The target is a DUF4224 domain-containing protein from Pseudomonas, possibly a single domain of it.

Target sequence: MDGIQFLSHEDVCTLTGAKTKAGQVMVLKRNGIRHTIKRNGWPCVITSALMSEPVATIEKQVWQPRKAG

Starting nanobody, with both chains numbered sequentially: QVKLEESGGGSVQTGGSLRLTCAASGRTSSIVVMGWFRQAPGKEREFVSGIILSDGITGYADSVKGRFTISRDNAKNTVDLQMNSLKPEDTAIYYCAAIAYSPYMRGGNLFNYWGQGTQVTVSS

Structure prediction before any mutation:
């Protein structure tokens, strides 16, 4: 039976492109990626958060780009 | 910058087996997860299986657990999906997909690289 498993620290660095606690947490929160905080303050990402159907957001994000031409 | 190519699809009878392979090229060091999705006619694309390349941790959709096995070969930058005990319900286009580094990702849809898909048909 699958238990709760976490990405390694190096994988979280690769996933977020950040090597600081604040940077990683910011990217994870901004993108709605489920995570917890370890005792040492670094975020942990549950592997199942990356291995499931994409979750449809409440609605497609309606962003109005400025006119580019 | 990451390219994914699937192979190994085809037709098989119920109870049969097929093995799919996905080859990654380009910036493969940026890949965290490789996996498989499938889409049957008239249905939404669904997750099948995935593997974390660094440590081999796997995940499976409930519908395929016990029948499908995902594996990786980091030296060849490939991921295989061994599909056993195939059922007509497994008929679909199977897509290889990857989660790779992005400076800005959208929540809930992290798979940002996709192959073109390979058809799997399971007849009764």
């Amino acid at each position: 039976m699958d238990g709760i498993q976490f990405l390694s620290h190096e994988d979280v660095c690769t996933l977020t492109g950040a090597k600081t606690k604040a940077g990683q947490v910011m990217v994870l929160k901004r993108n709605g990626i489920r995570h917890t905080i370890k005792r040492n303050g670094w975020p942990c990402v549950i592997t199942s958060a990356l291995m499931s159907e994409p979750v449809a957001t409440i609605e497609k994000q309606v962003w109005q780009p400025r006119k580019a031409g | 910058q990451v390219k994914l190519e699937e192979s190994g699809g085809g037709s098989v009878q119920t109870g049969g087996s097929l093995r799919l392979t996905c080859a990654a090229s380009g910036r493969t060091s940026s890949i965290v997860v490789m996996g498989w999705f499938r889409q049957a006619p008239g249905k939404e694309r669904e997750f099948v299986s995935g593997i974390i390349l660094s440590d081999g941790i796997t995940g499976y959709a409930d519908s395929v657990k016990g029948r499908f096995t995902i594996s990786r070969d980091n030296a060849k930058n490939t991921v295989d999906l061994q599909m056993n005990s195939l059922k007509p319900e497994d008929t679909a286009i199977y897509y290889c997909a990857a989660i790779a580094y992005s400076p800005y990702m959208r929540g809930g849809n992290l798979f940002n690289y996709w192959g073109q898909g390979t058809q799997v048909t399971v007849s009764s």

All structures and effects described here are predictions, and real binding may differ.

## Variant 1

T58L+G107T leaves the predicted interaction essentially unchanged, so the starting nanobody remains the working design. In CDR2, either side chain at position 58 only grazes target M51. In CDR3, G107 forms a backbone hydrogen bond with target N31, whereas threonine only brushes N31 and R30, suggesting that this bond is dispensable here.

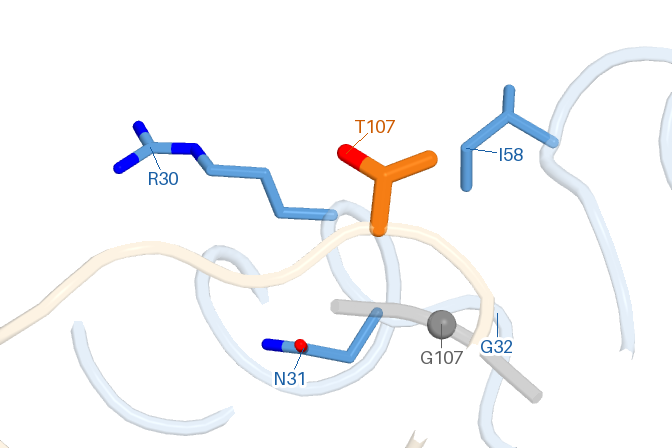
G107T near target R30 and N31, with the old side chain gray, the new one orange and target residues blue. Here and below, any dashes link polar atoms that lie close in one sampled model; some don't hold up in repeat predictions, and the text doesn't count them.

## Variant 2

V32T+F111W outperforms the starting nanobody in silico and becomes the working design. In CDR1, valine's packing against target D11, T14 and L15 gives way to a hydrogen bond from threonine to the L15 backbone. In CDR3, phenylalanine scarcely reaches target L50, while tryptophan, with its ring NH, bonds to that residue's backbone. Either new bond could contribute.

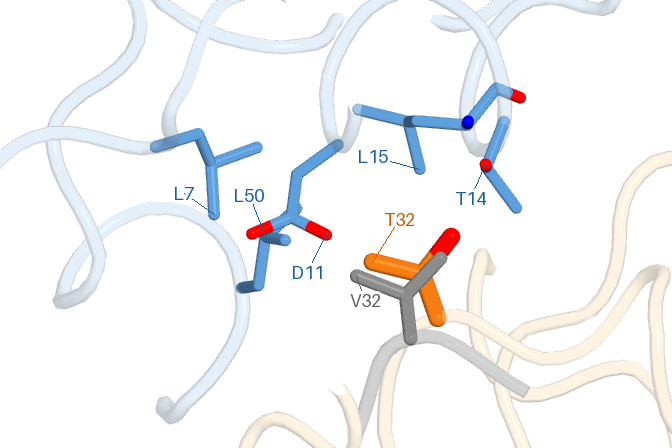
V32T beside target D11, T14 and L15.

## Variant 3

I57V+G59Y+Y101F produces a large predicted loss and is discarded. Shortening I57 in CDR2 removes its packing on target Q5 and T47, although nearby Y59 now bonds to T47 and rests against it and M51. In CDR3, F101 keeps tyrosine's contacts with target L15, T16 and G17. The nanobody shifts and T32 loses its hydrogen bond, so the damage may lie in the CDR2 rearrangement.

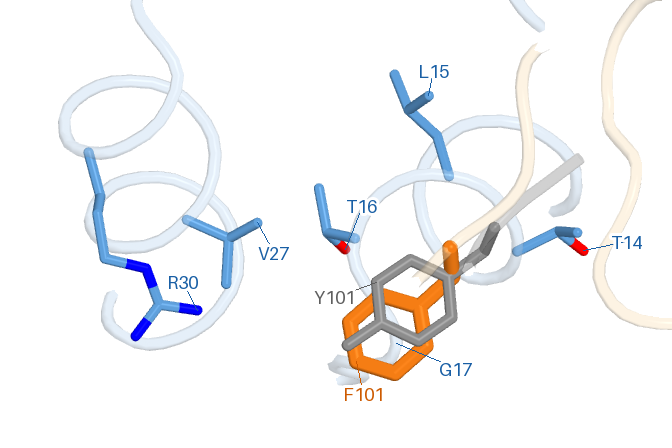
Y101F beside target L15, T16 and G17.

## Variant 4

With M105Q+L110R, both in CDR3, the modelled interaction gets stronger, and the pair is retained. Glutamine makes less contact with target N31 than methionine does. Arginine keeps leucine's packing on target I33, extends it to L50 and E53, and hydrogen-bonds to the backbone of A49, L50 and E53. Its guanidinium group suits the carbonyls typically exposed at a helix end, making it the likelier contributor. As the binder repositions, W111 transfers its bond from target L50 to M51.

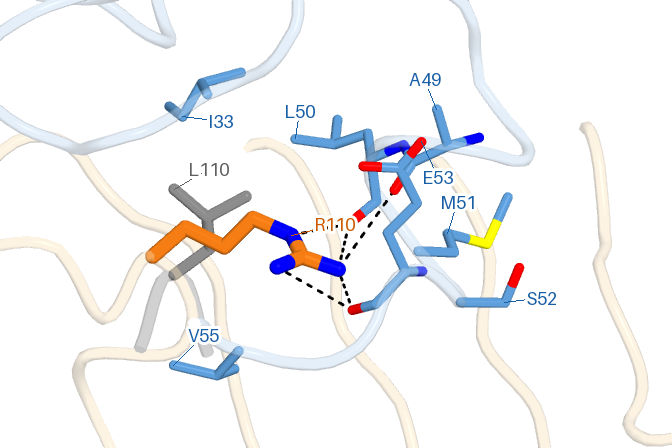
L110R among target I33, A49, L50 and E53.

## Variant 5

I99L+R106E+G108T is expected to reduce affinity sharply and is set aside. In the working design's CDR3, I99 rests on target L50, R106 lies against target R30, and G108 lightly touches target N31. Glutamate might seem a better partner for the positive R30, but the variant has no reliable bound structure, so the cause cannot be traced.

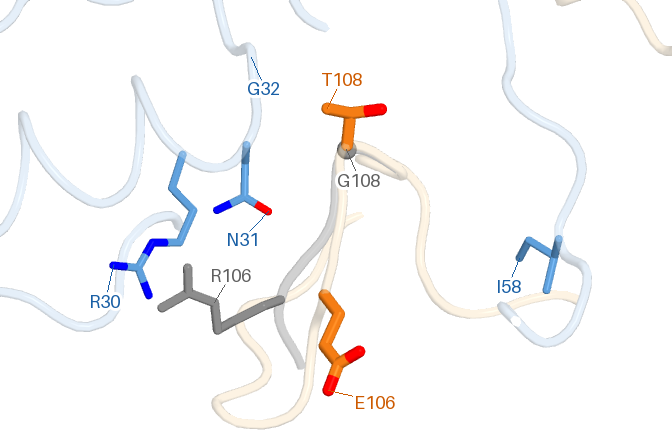
R106E and G108T near target R30 and N31.

## Variant 6

I31G+Y101R underperforms badly in silico, leaving the working design in place. I31 in CDR1 has only marginal contact with target T14, whereas Y101 covers target L15, T16 and G17. A flexible, charged arginine may be a poor substitute for that ring, though no dependable pose emerges to test the idea.

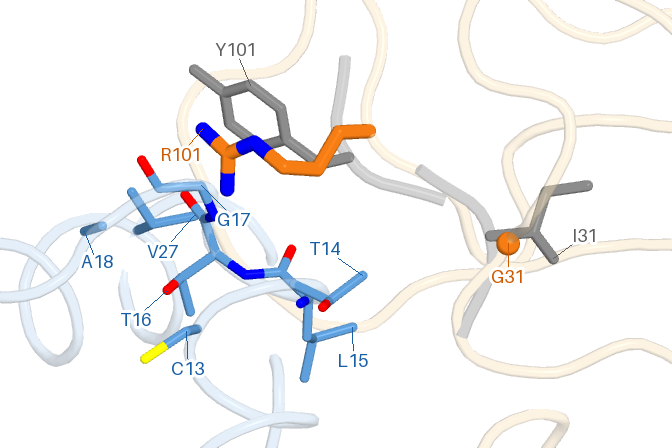
Y101R and I31G near target T14 to G17, with the variant laid onto the earlier design's pose.

## Variant 7

S30T+T32V+N109V brings a predicted gain and becomes the working design. Position 30 in CDR1 still just skims target T14. The restored V32 gives up threonine's hydrogen bond but packs against target L7, D11, T14 and L15, so that bond appears unnecessary. In CDR3, position 109 moves from target V55 to N31, and neighbouring G108 gains a backbone hydrogen bond with target L15. A better-seated loop may underlie the gain.

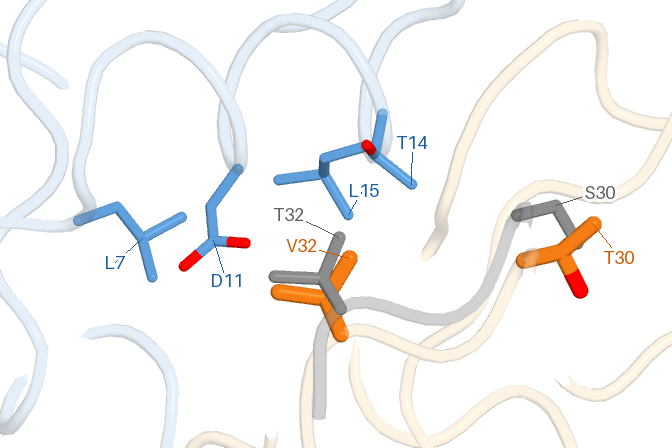
T32V and S30T near target L7, D11, T14 and L15.

## Variant 8

The predicted effect of I99W+Q105N+R110M is strongly negative, and the changes are dropped. Methionine cannot reproduce R110's side-chain hydrogen bonds to the target backbone at A49, L50, M51 and E53. Tryptophan may also crowd the site where I99 meets target L50, while Q105 bonds to target N31 only through its backbone. Without a credible pose, these explanations remain tentative.

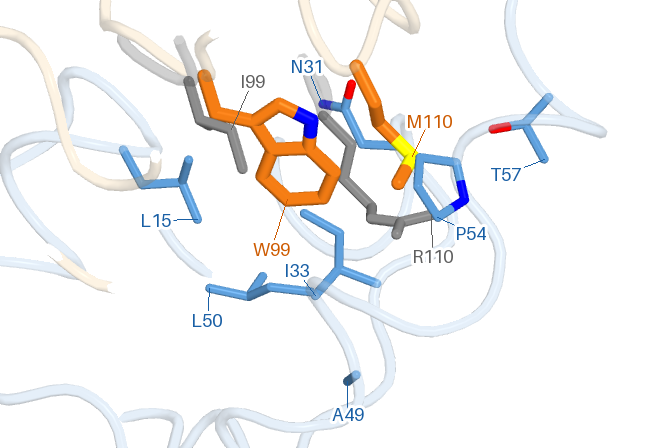
R110M and I99W near target A49 and L50.

## Variant 9

G50L+Y113F makes the modelled interaction much weaker and is not kept. Position 113 in CDR3 has no stable target contact either way. In CDR2, G50 hardly meets target M51, while leucine packs on both L50 and M51. However, the binder shifts, and V32, V33 and framework F47 lose their packing on target L7, M51 and S52, respectively. The added bulk probably displaces existing contacts.

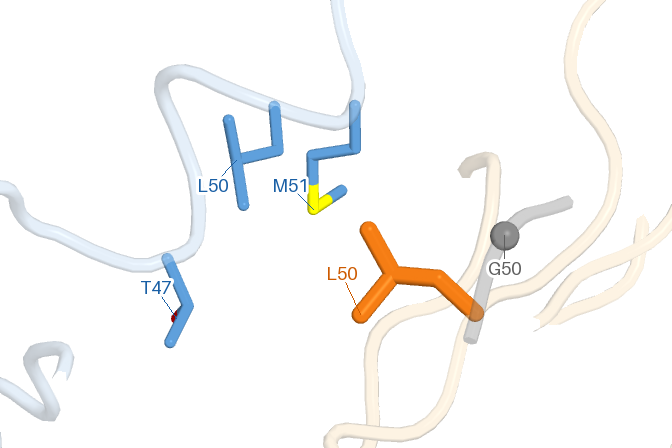
G50L beside target L50 and M51.

## Variant 10

Y101P+R106Q+Y113L falls far short of the working design in silico and is rejected. Proline loses tyrosine's packing on target T16 and G17. Glutamine removes the like-charge pairing of R106 with target R30, but also the packing and backbone hydrogen bond there. Position 113 still has no steady contact. In the shifted pose, G108 no longer bonds to target L15, suggesting a wider disturbance of CDR3.

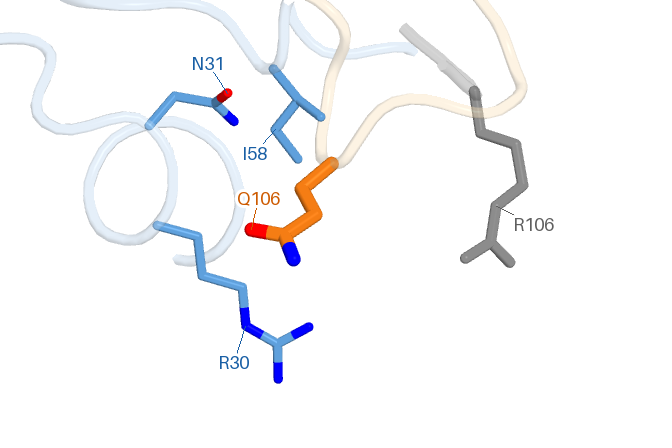
R106Q near target R30 and N31, with the old binder laid onto the new pose.

## Variant 11

Y101T+G107K is expected to reduce affinity, so the working design stands. Threonine bonds to the backbone of target T14 in place of the ring's packing on T16 and G17. G107 lies lightly against target L15, T16, V27 and N31, whereas lysine packs on R30. The pose moves, R106 leaves target R30, and G108 loses its bond to target L15. The new contacts apparently fail to compensate.

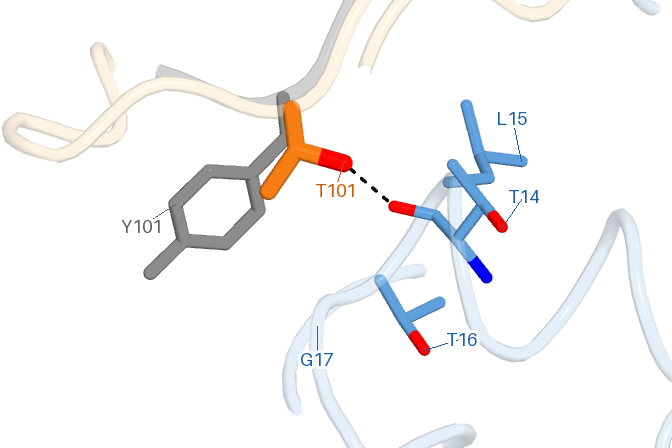
Y101T beside target T14, T16 and G17.

## Variant 12

A large predicted loss follows S29Q+S54T+Y101L, which is not carried forward. S29 in CDR1 is peripheral, but S54 in CDR2 hydrogen-bonds to target D11. Threonine's extra methyl could disturb that bond, and leucine lacks the flat ring that Y101 lays on target T16 and G17. The bound arrangement is too uncertain to separate these possibilities.

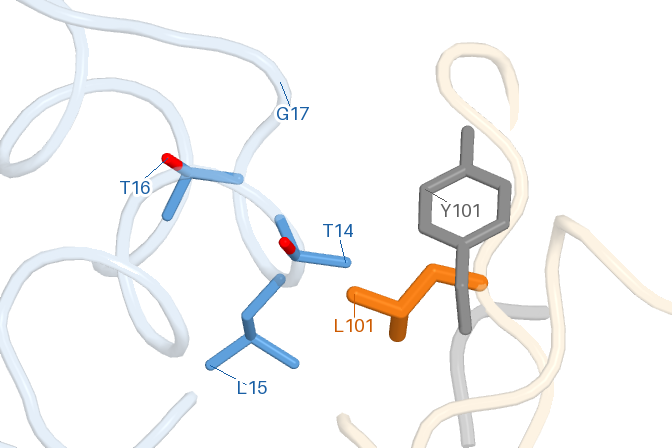
Y101L near target T16 and G17.

## Variant 13

V109N+R110L weakens the modelled interaction considerably, and the working design is unchanged. Both changes restore starting residues. N109 lacks valine's packing on target N31. Leucine packs on target I33 and L50 but forms none of arginine's hydrogen bonds, and the shifted binder also loses the bond from G108 to target L15. Hydrophobic contact alone seems a poorer fit at position 110.

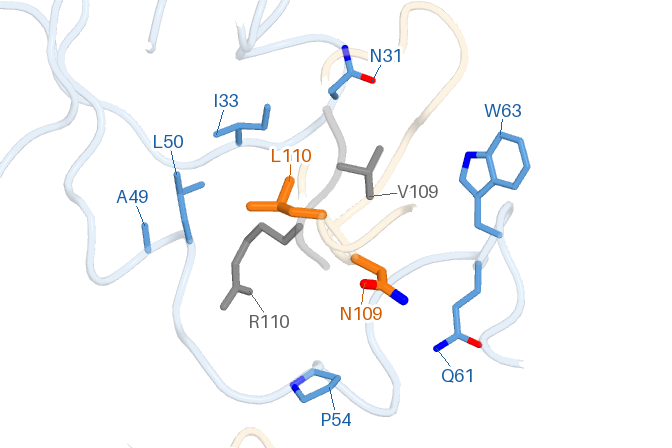
R110L and V109N near target N31, I33 and L50.

## Variant 14

S29L+V33P+G108E markedly underperforms in silico and is discarded. Position 29 still only grazes target T14. In CDR1, proline loses V33's packing on target M51. Glutamate at 108 loses glycine's backbone bonds to target L15 and N31, and the pose shifts. Glycine may permit a close approach or backbone conformation that larger residues cannot match.

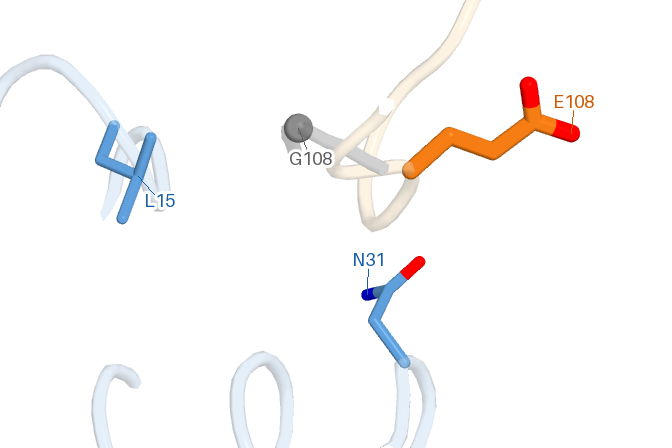
G108E near target L15 and N31.

## Variant 15

For T30F+G107A the predicted effect is strongly negative, and neither change is adopted. Phenylalanine adds little, still only brushing target T14. Alanine packs on target R30, while R106 loses that contact and G108 its bond to target L15, as in the variant containing G107K. Threonine at 107 is tolerated in the starting nanobody, so any need for glycine probably depends on the remodelled loop.

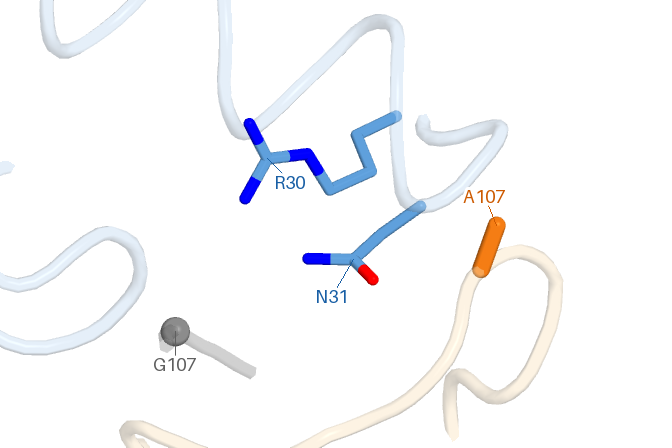
G107A near target R30 and N31, with the old binder laid onto the new pose.

## Variant 16

I52W+R110K gives a large predicted loss and is not retained. I52 in CDR2 fits among target L7, T47 and M51, where tryptophan may be too bulky. Lysine preserves R110's charge but lacks its broad, planar hydrogen-bonding group. No trustworthy complex is predicted, and either change could be responsible.

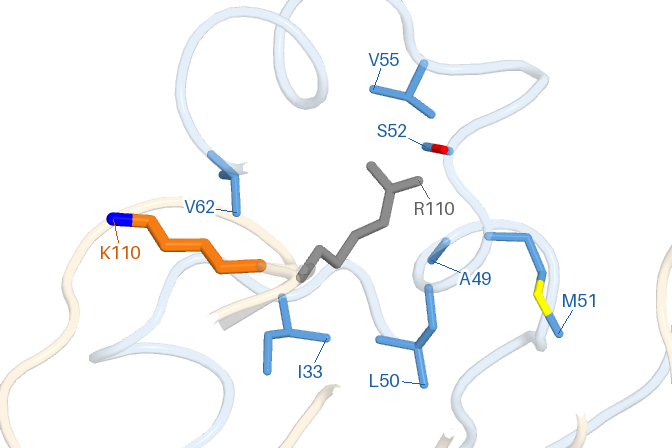
R110K near target A49, L50 and M51.

## The final design

The best design overall is variant 7, which carries S30T+M105Q+N109V+L110R+F111W relative to the start. It far outperforms the starting nanobody in silico, and its interface is predicted with confidence.

Final sequence: QVKLEESGGGSVQTGGSLRLTCAASGRTSTIVVMGWFRQAPGKEREFVSGIILSDGITGYADSVKGRFTISRDNAKNTVDLQMNSLKPEDTAIYYCAAIAYSPYQRGGVRWNYWGQGTQVTVSS

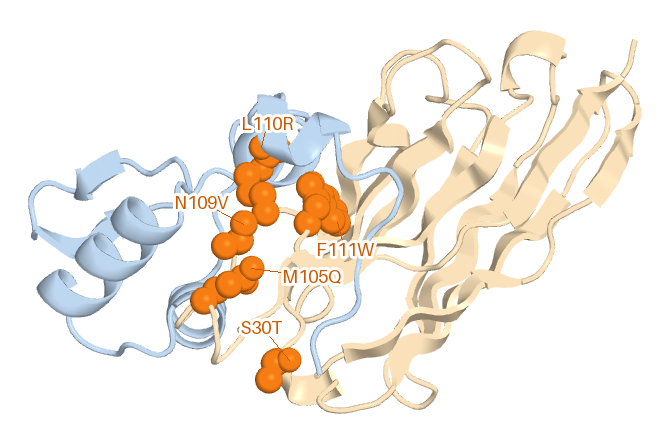
The final complex, with the target pale blue, the binder pale orange and side chains that differ from the start as orange spheres.

Although no change is tested alone, the predictions favor hydrogen-bond donors facing the target backbone from A49 to E53, supplied by arginine at binder position 110 and tryptophan at 111. Around target L7, L15, T47, L50 and M51, they favor the moderately sized hydrophobic side chains of binder V32, V33, I52, I57 and I99, with F47 against target M51 and S52. Binder S54 offers a small hydroxyl partner to target D11, and Y101 covers target T16 and G17.

Near target L15, R30 and N31, the models favor a close-fitting CDR3 backbone, with glycines at 107 and 108 and valine at 109. Binder R106 is worth keeping despite the like charge of target R30. The predictions argue against extra bulk at binder positions 50, 52 and 99, replacing Y101 or R110, and adding side chains to the loop's glycines once it is seated.